Q: The target is tropomodulin from Didymodactylos carnosus, possibly a single domain of it: MVDNAFEKAIAKFANELKEHKTLTELDLVSNQISAREGEALAEALTVNNTLTQLHLGNNEIFDRGCEALAEALKVNNTLTKLYLAENRITETRGEALAEALKVNTTRTQPDICKTY

The starting nanobody, numbered sequentially along its chain, is: DVQLVESGGGLVNPGGSLRLSCAASGRSFSLFIMGWFRQAPGKEREFVVAIYGDVTTNDAVSLEGRFTISRDNAKNTVYLQINSLRPEDTAVYYCASLFSFNTDRARNPEDYDYWGQGTLVTVSS

This is the structural model for those sequences.
Amino acid sequence: MVDNAFEKAIAKFANELKEHKTLTELDLVSNQISAREGEALAEALTVNNTLTQLHLGNNEIFDRGCEALAEALKVNNTLTKLYLAENRITETRGEALAEALKVNTTRTQPDICKTY
Amino acid sequence: DVQLVESGGGLVNPGGSLRLSCAASGRSFSLFIMGWFRQAPGKEREFVVAIYGDVTTNDAVSLEGRFTISRDNAKNTVYLQINSLRPEDTAVYYCASLFSFNTDRARNPEDYDYWGQGTLVTVSS
């Protein structure tokens, strides 16, 4: 059964994150975050410019969510740490994300996707 | 899914104290706004107090200092300490969570995403 209430809550949360001015670290470890919810967070990252660390370990992001996050990181220059361990991301998609991180000169945490 | 279960309610004499607990399960709540509400017989549910964000950014709102909220993230539990109880504090007390950064929403019960079943506090008259 799909939990539509949480999807709505995370979508609202992601929309608010776009405009948040002070939050620098967001910890969503072990929240059963889906690929669709990951896409909502990725969209927020294209606009938010204050978050520097995002912890998404042990969720259900999958390759689809990872691709959305990688695309967001092409334009987001403030996120320096992205933790995606245990999200069922294939090696190929993890490598794509790591490559996206290399083009952002503000990154200081190189091993964000090591545990696909 | 977030599940919220309140406990600690009961019958108490005026001037007494109670500590209510709200155990959260399912998903992490360290970044949720957690609120306490109460509903007296025949009344609308009213805001009591909330705790915001992680422990480093929390703002608490309490009535006359008699209601104190606290959070234990290791146990995924929020507490409501109620002191100097009065007969008008008699109500069902509800714990709720709101997945939002907007603290203005914390006072509106209609904005909350998840609710507990409630625990009854009865203060002798």

A: Every structure and outcome here is a computed prediction, untested by experiment.

Q: The first candidate makes F99L, S100R and F101S in CDR3. F99 rests on the target's helix at F6, A9, I10 and F13, while S100 hydrogen-bonds to target E16. F101 lies against target F13, E16, L17, H20 and L23. Would these substitutions help or hurt the interaction?

A: Hurt, badly: the prediction finds no reliable binding pose. Serine probably leaves a greasy patch uncovered, though the substitutions can't be judged separately. The starting nanobody remains the working design.

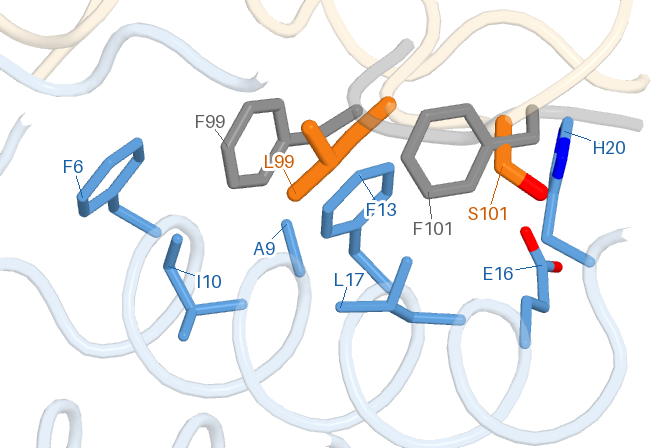
Binder F101S and F99L by the target helix from F6 to L17, with old side chains gray, new ones orange and target residues blue. The close-ups each come from a single predicted structure, whose polar contacts are dashed; some don't hold up in repeat predictions, and the text doesn't count them.

Q: Next come S28N, F99L and F101L. In CDR1, the backbone of S28 hydrogen-bonds to target N31, and both phenylalanines cover the helix. Say whether this raises binding.

A: It does, as predicted, and this becomes the working design. L99 touches target A9, I10 and F13, and L101 keeps the phenylalanine's partners, including a backbone hydrogen bond to target E16. N28 only grazes the target's V29–N31 loop, while binder G26 gains a backbone bond to target Q32. Leucine may fit the helix more comfortably while staying hydrophobic, but the credit is shared.

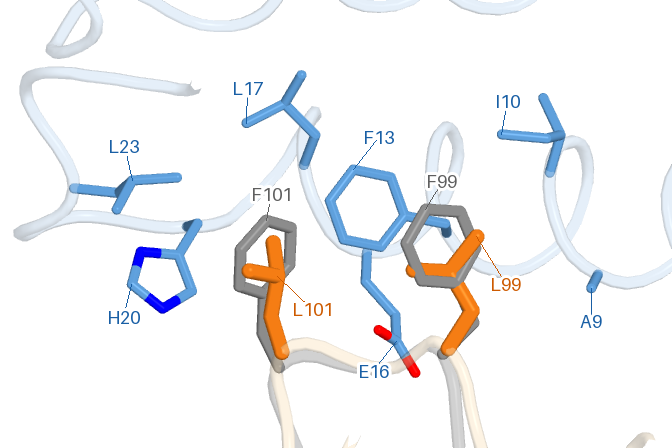
Binder F101L and F99L beside target A9, I10, F13, L17 and L23.

Q: How would L99N, L101F and D113W change engagement? The leucines sit on the helix, and D113 touches target A9 and forms a salt bridge with target K12.

A: They weaken predicted engagement sharply, leaving no trustworthy pose. A polar amide on a hydrophobic surface, added bulk and a lost charge pair could each contribute. None is kept.

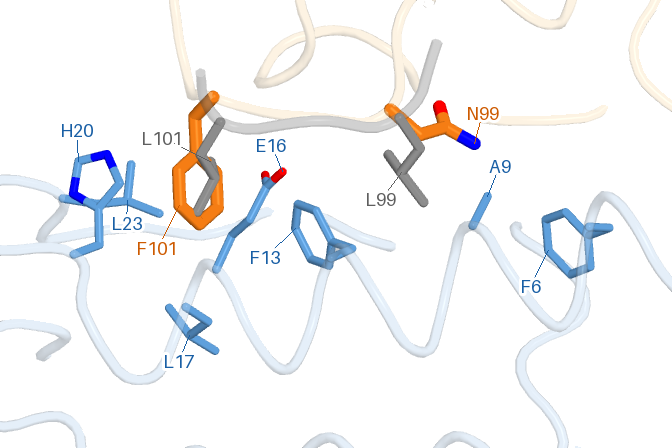
Binder L101F and L99N near target F6, A9, F13 and L17.

Q: Take G26Q, L99F and S100T. G26 bonds through its backbone to target Q32, L99 meets target A9, I10 and F13, and S100 bonds to target E16. Help or hurt?

A: Hurt, by a wide predicted margin, so they are dropped. F99 and T100 preserve those contacts, but Q26 has no stable partner, and binder R27 loses its bond to the backbone of target N31. CDR1 may need glycine's flexibility, although the larger CDR3 residues could also be responsible.

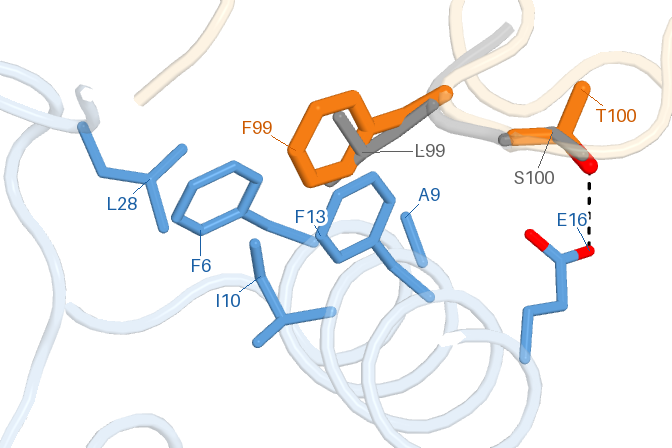
Binder L99F and S100T with target F6, A9, I10, F13 and E16.

Q: L31A comes alone. The binder's L31, in CDR1, currently leans on target L28. Say whether it raises binding.

A: It does in the model, and it joins the working design. A31 merely brushes target L26, D27 and L28, but binder N28 now nestles against target S30 and hydrogen-bonds to the backbones of target V29 and S30. The smaller side chain seems to let CDR1 settle against that loop. The gain comes even though binder D113 loses its salt bridge to target K12.

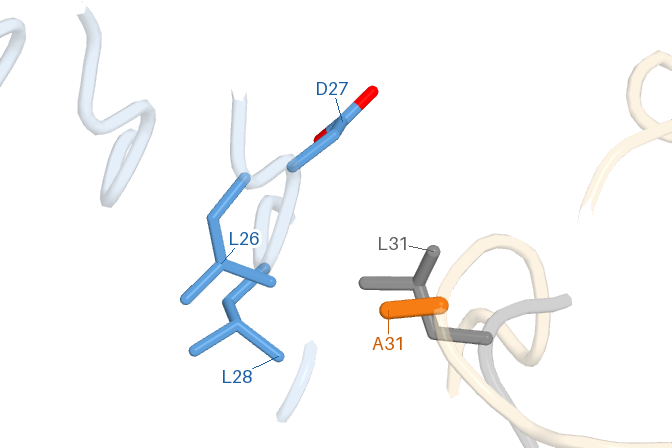
Binder L31A opposite target L26, D27 and L28.

Q: How would F32W, N102R and D111N change engagement? F32 in CDR1 contacts target F6. In CDR3, N102 skims target E16 and D111 has no lasting contact.

A: They leave predicted engagement about unchanged. W32 stays on target F6 and adds a hydrogen bond to target N31, and R102 lies against target E16. However, binder N28 loses its bond to target V29, and binder L99 loses a contact with target F6 that it has in the working design. Gains and losses may cancel, and nothing carries forward.

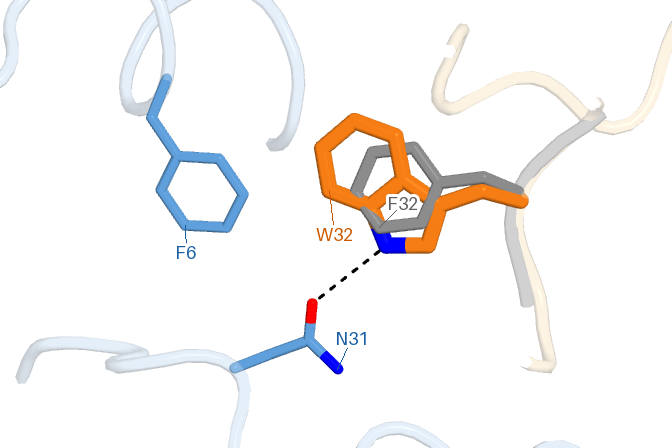
Binder F32W with target F6 and N31.

Q: Would L101F alone help or hurt? L101 sits among target F13, E16, L17, H20 and L23.

A: Hurt, and the predicted drop is large, so leucine stays. The ring reaches the same residues, binder Y114 picks up target F6, and binder L99 lets go of it. These contacts hardly explain so large a drop. Perhaps the rigid ring fits less well and displaces its neighbors.

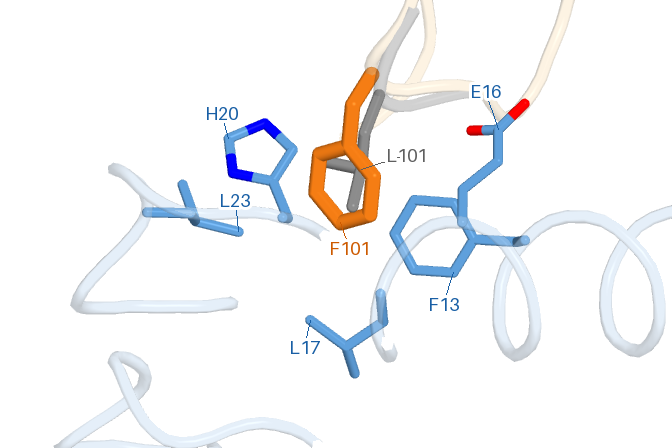
Binder L101F among target F13, E16, L17, H20 and L23.

Q: Consider R27V, N28G and S100N. R27 pairs with target D3, rests on target F6 and bonds to the backbone of target N31. N28 holds the target's V29–N31 loop, and S100 bonds to target E16. Say whether binding rises.

A: It doesn't; predicted binding falls steeply, with no dependable pose. Valine has neither arginine's reach nor its charge and hydrogen-bond donors, making it a plausible but unproven cause. The working design stands.

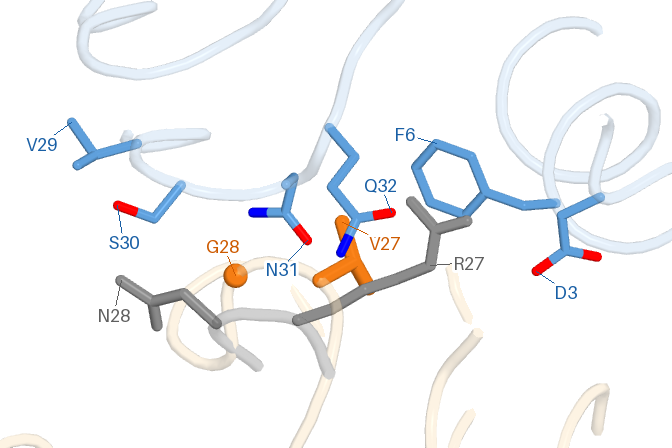
Binder R27V and N28G, overlaid on the earlier design's pose, near target D3, F6 and V29 to Q32.

Q: How would A31N, N102L and R105L change engagement? A31 lightly touches target L26 to L28, and N102 skims target E16. R105 forms a salt bridge with target E16 but also lies against the like-charged target K12.

A: They weaken it in the prediction and are discarded. The binder's new N31 bonds to the backbone of target D27, L102 contacts target E16, and L105 scarcely reaches that glutamate. Binder D113 regains target K12, but binder N28 loses its backbone bond to target N31. Crowding in CDR1 or the missing bridge to E16 could be the cost.

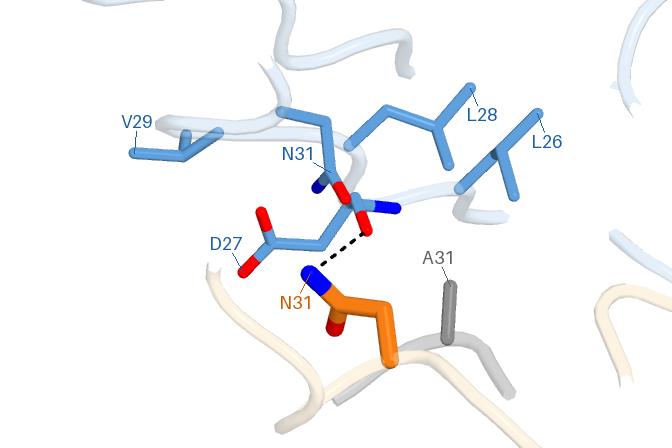
Binder A31N facing target L26 to V29 and target N31.

Q: Now F29L, F32W and V55G. F32 contacts target F6, while F29 in CDR1 and V55 in CDR2 have no consistent target contact. Help or hurt?

A: Help, according to the model, and all three enter the working design. W32 again combines contact with target F6 and a hydrogen bond to target N31, which suits tryptophan's ring and its NH. Binder R27 settles against target N31 but gives up target D3, and binder N28 loses target V29. L29 and G55 stay off the target. Since F32W brought no net gain with other partners, they may matter indirectly, by shaping the loops.

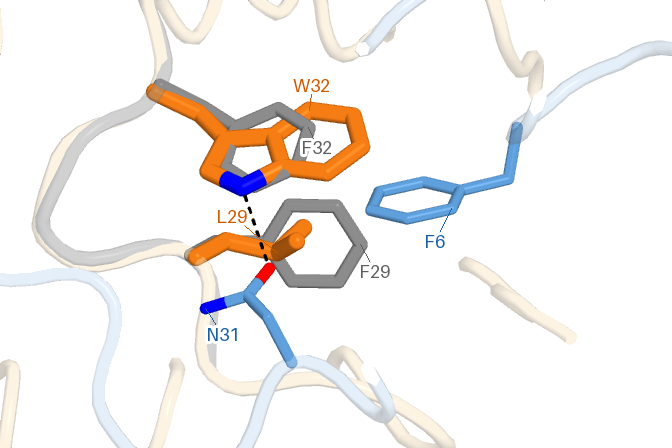
Binder F32W and F29L with target F6 and N31.

Q: Say whether N28G, R105S and Y114N raise binding. N28 touches target S30 and makes backbone bonds to target S30 and N31. R105 now just sits near target K12. Y114, in CDR3, rests on target A5 and bonds to the backbone of target F6.

A: They don't; predicted binding is flat, so they aren't adopted. G28 keeps the backbone bonds, which need no side chain. S105 and N114 have no steady partners, and binder L101 slips off target L23. Removing the repulsion from target K12 may offset the lost packing.

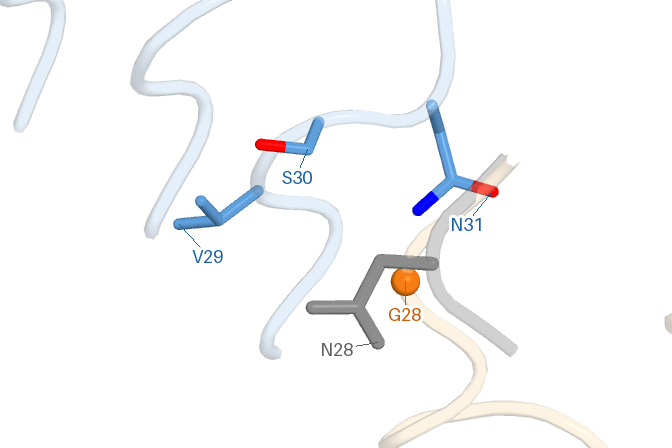
Binder N28G alongside target V29, S30 and N31.

Q: How would N28S, L99S and Y114W change engagement? N28 holds target S30 and N31, L99 covers target F6, A9, I10 and F13, and Y114 meets target A5 and F6.

A: They greatly weaken modelled engagement and are set aside. S28 keeps the loop contacts, and W114 lies on target F6 without the hydrogen bond. S99 only grazes the helix. It is the likeliest cause, being too small and polar to cover that surface.

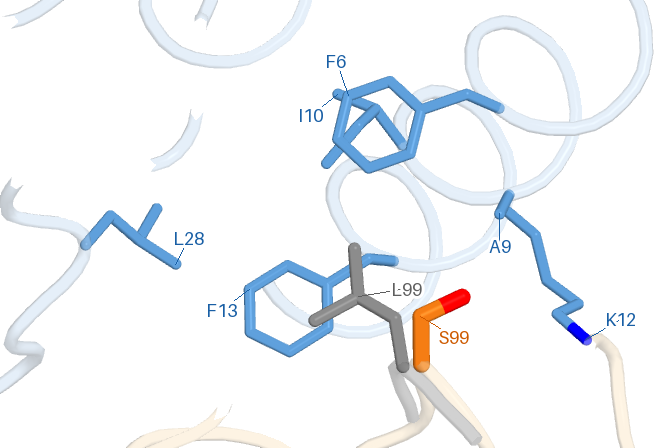
Binder L99S near target F6, A9, I10, K12 and F13.

Q: Would N58D, N102R and D111N help or hurt? N58 in CDR2 and D111 have no stable target contact, and N102 skims target E16.

A: Neither, really, in the prediction, and the working design is unchanged. D58 stays clear of the target, R102 rests against target E16 without a salt bridge, and N111 brushes target K12. These positions appear peripheral.

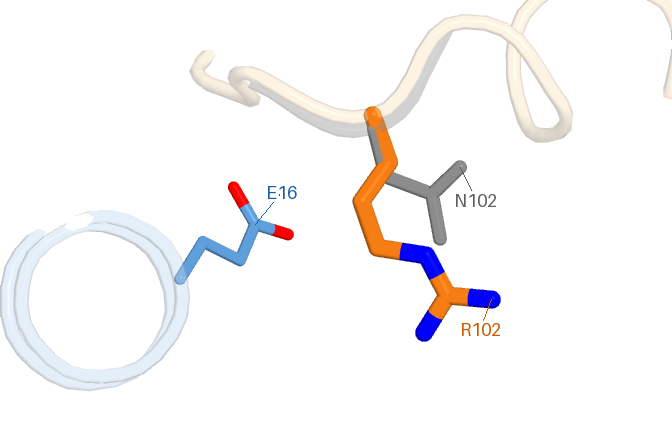
Binder N102R next to target E16.

Q: Take R27S, W32T and L99R. All three original residues touch target F6. R27 and W32 also bond to target N31, and L99 extends to target A9, I10 and F13. Say whether binding rises.

A: It doesn't; it is predicted to fall far, and no convincing pose emerges. Shrinking the CDR1 side chains probably uncovers target F6, while arginine brings charge to a hydrophobic patch. They aren't retained.

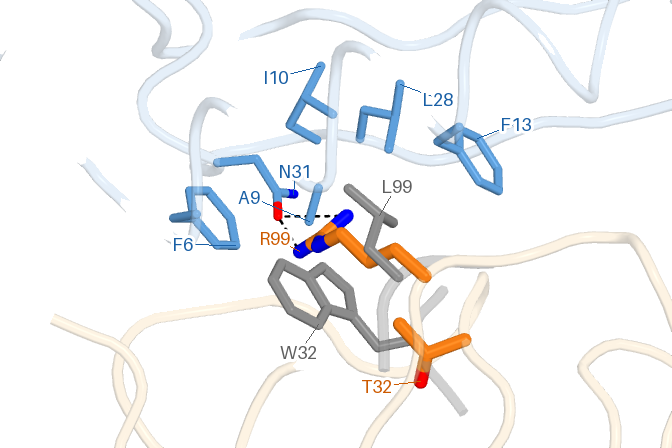
Binder L99R and W32T around target F6, A9, I10, F13 and N31.

Q: How would S100R alone change engagement? S100 hydrogen-bonds to target E16.

A: It weakens predicted engagement, so serine stays. R100 forms a salt bridge with target E16 but also presses against the positive target K12, while binder R105 no longer sits near that lysine. Repulsion and bulk may outweigh the new bridge.

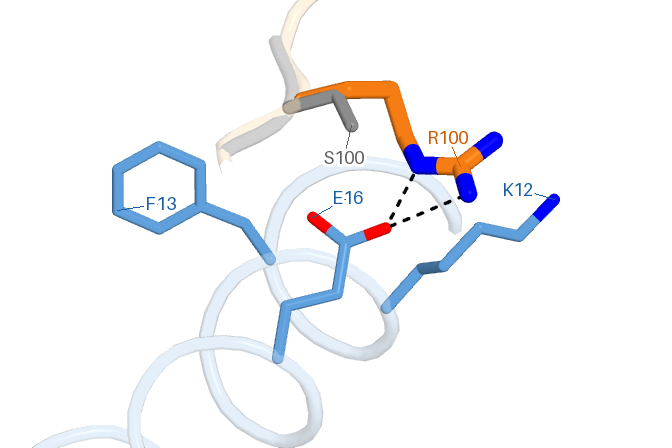
Binder S100R with target K12, F13 and E16.

Q: Which design is best overall?

A: The one carrying S28N, F29L, L31A, F32W, V55G, F99L and F101L. It is predicted to bind far better than the start, with a confidently modelled interface: DVQLVESGGGLVNPGGSLRLSCAASGRNLSAWIMGWFRQAPGKEREFVVAIYGDGTTNDAVSLEGRFTISRDNAKNTVYLQINSLRPEDTAVYYCASLLSLNTDRARNPEDYDYWGQGTLVTVSS

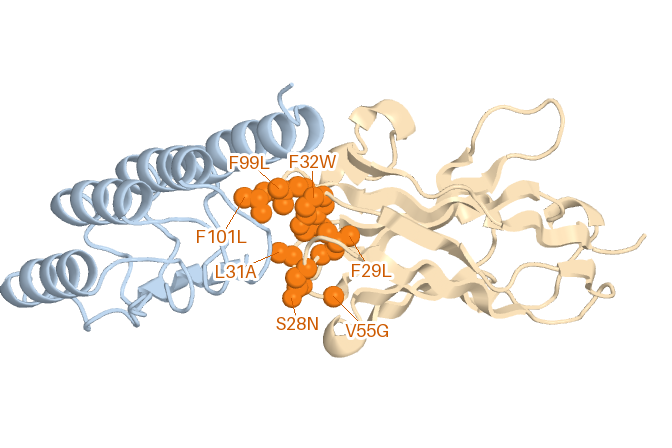
The whole final complex, with the target pale blue, the binder pale orange and side chains differing from the start as orange spheres.

Q: What does this target want from a binder?

A: The predictions favor leucines at binder positions 99 and 101, covering the hydrophobic helix face from target F6 to L17, with a small hydrogen-bonding residue like serine at 100 for target E16. In CDR1 they favor R27 and an aromatic residue at 32 around target F6 and N31, with alanine at 31. G26 and position 28 hold the target's loop largely through backbone bonds. Binder positions 102, 105, 111 and 114 look more forgiving.

The clearest things to avoid are phenylalanine at 101 and arginine at 100, each unfavorable alone. Polar or charged residues at 99 and replacements of G26 or R27 also accompany large predicted losses, though always alongside other substitutions.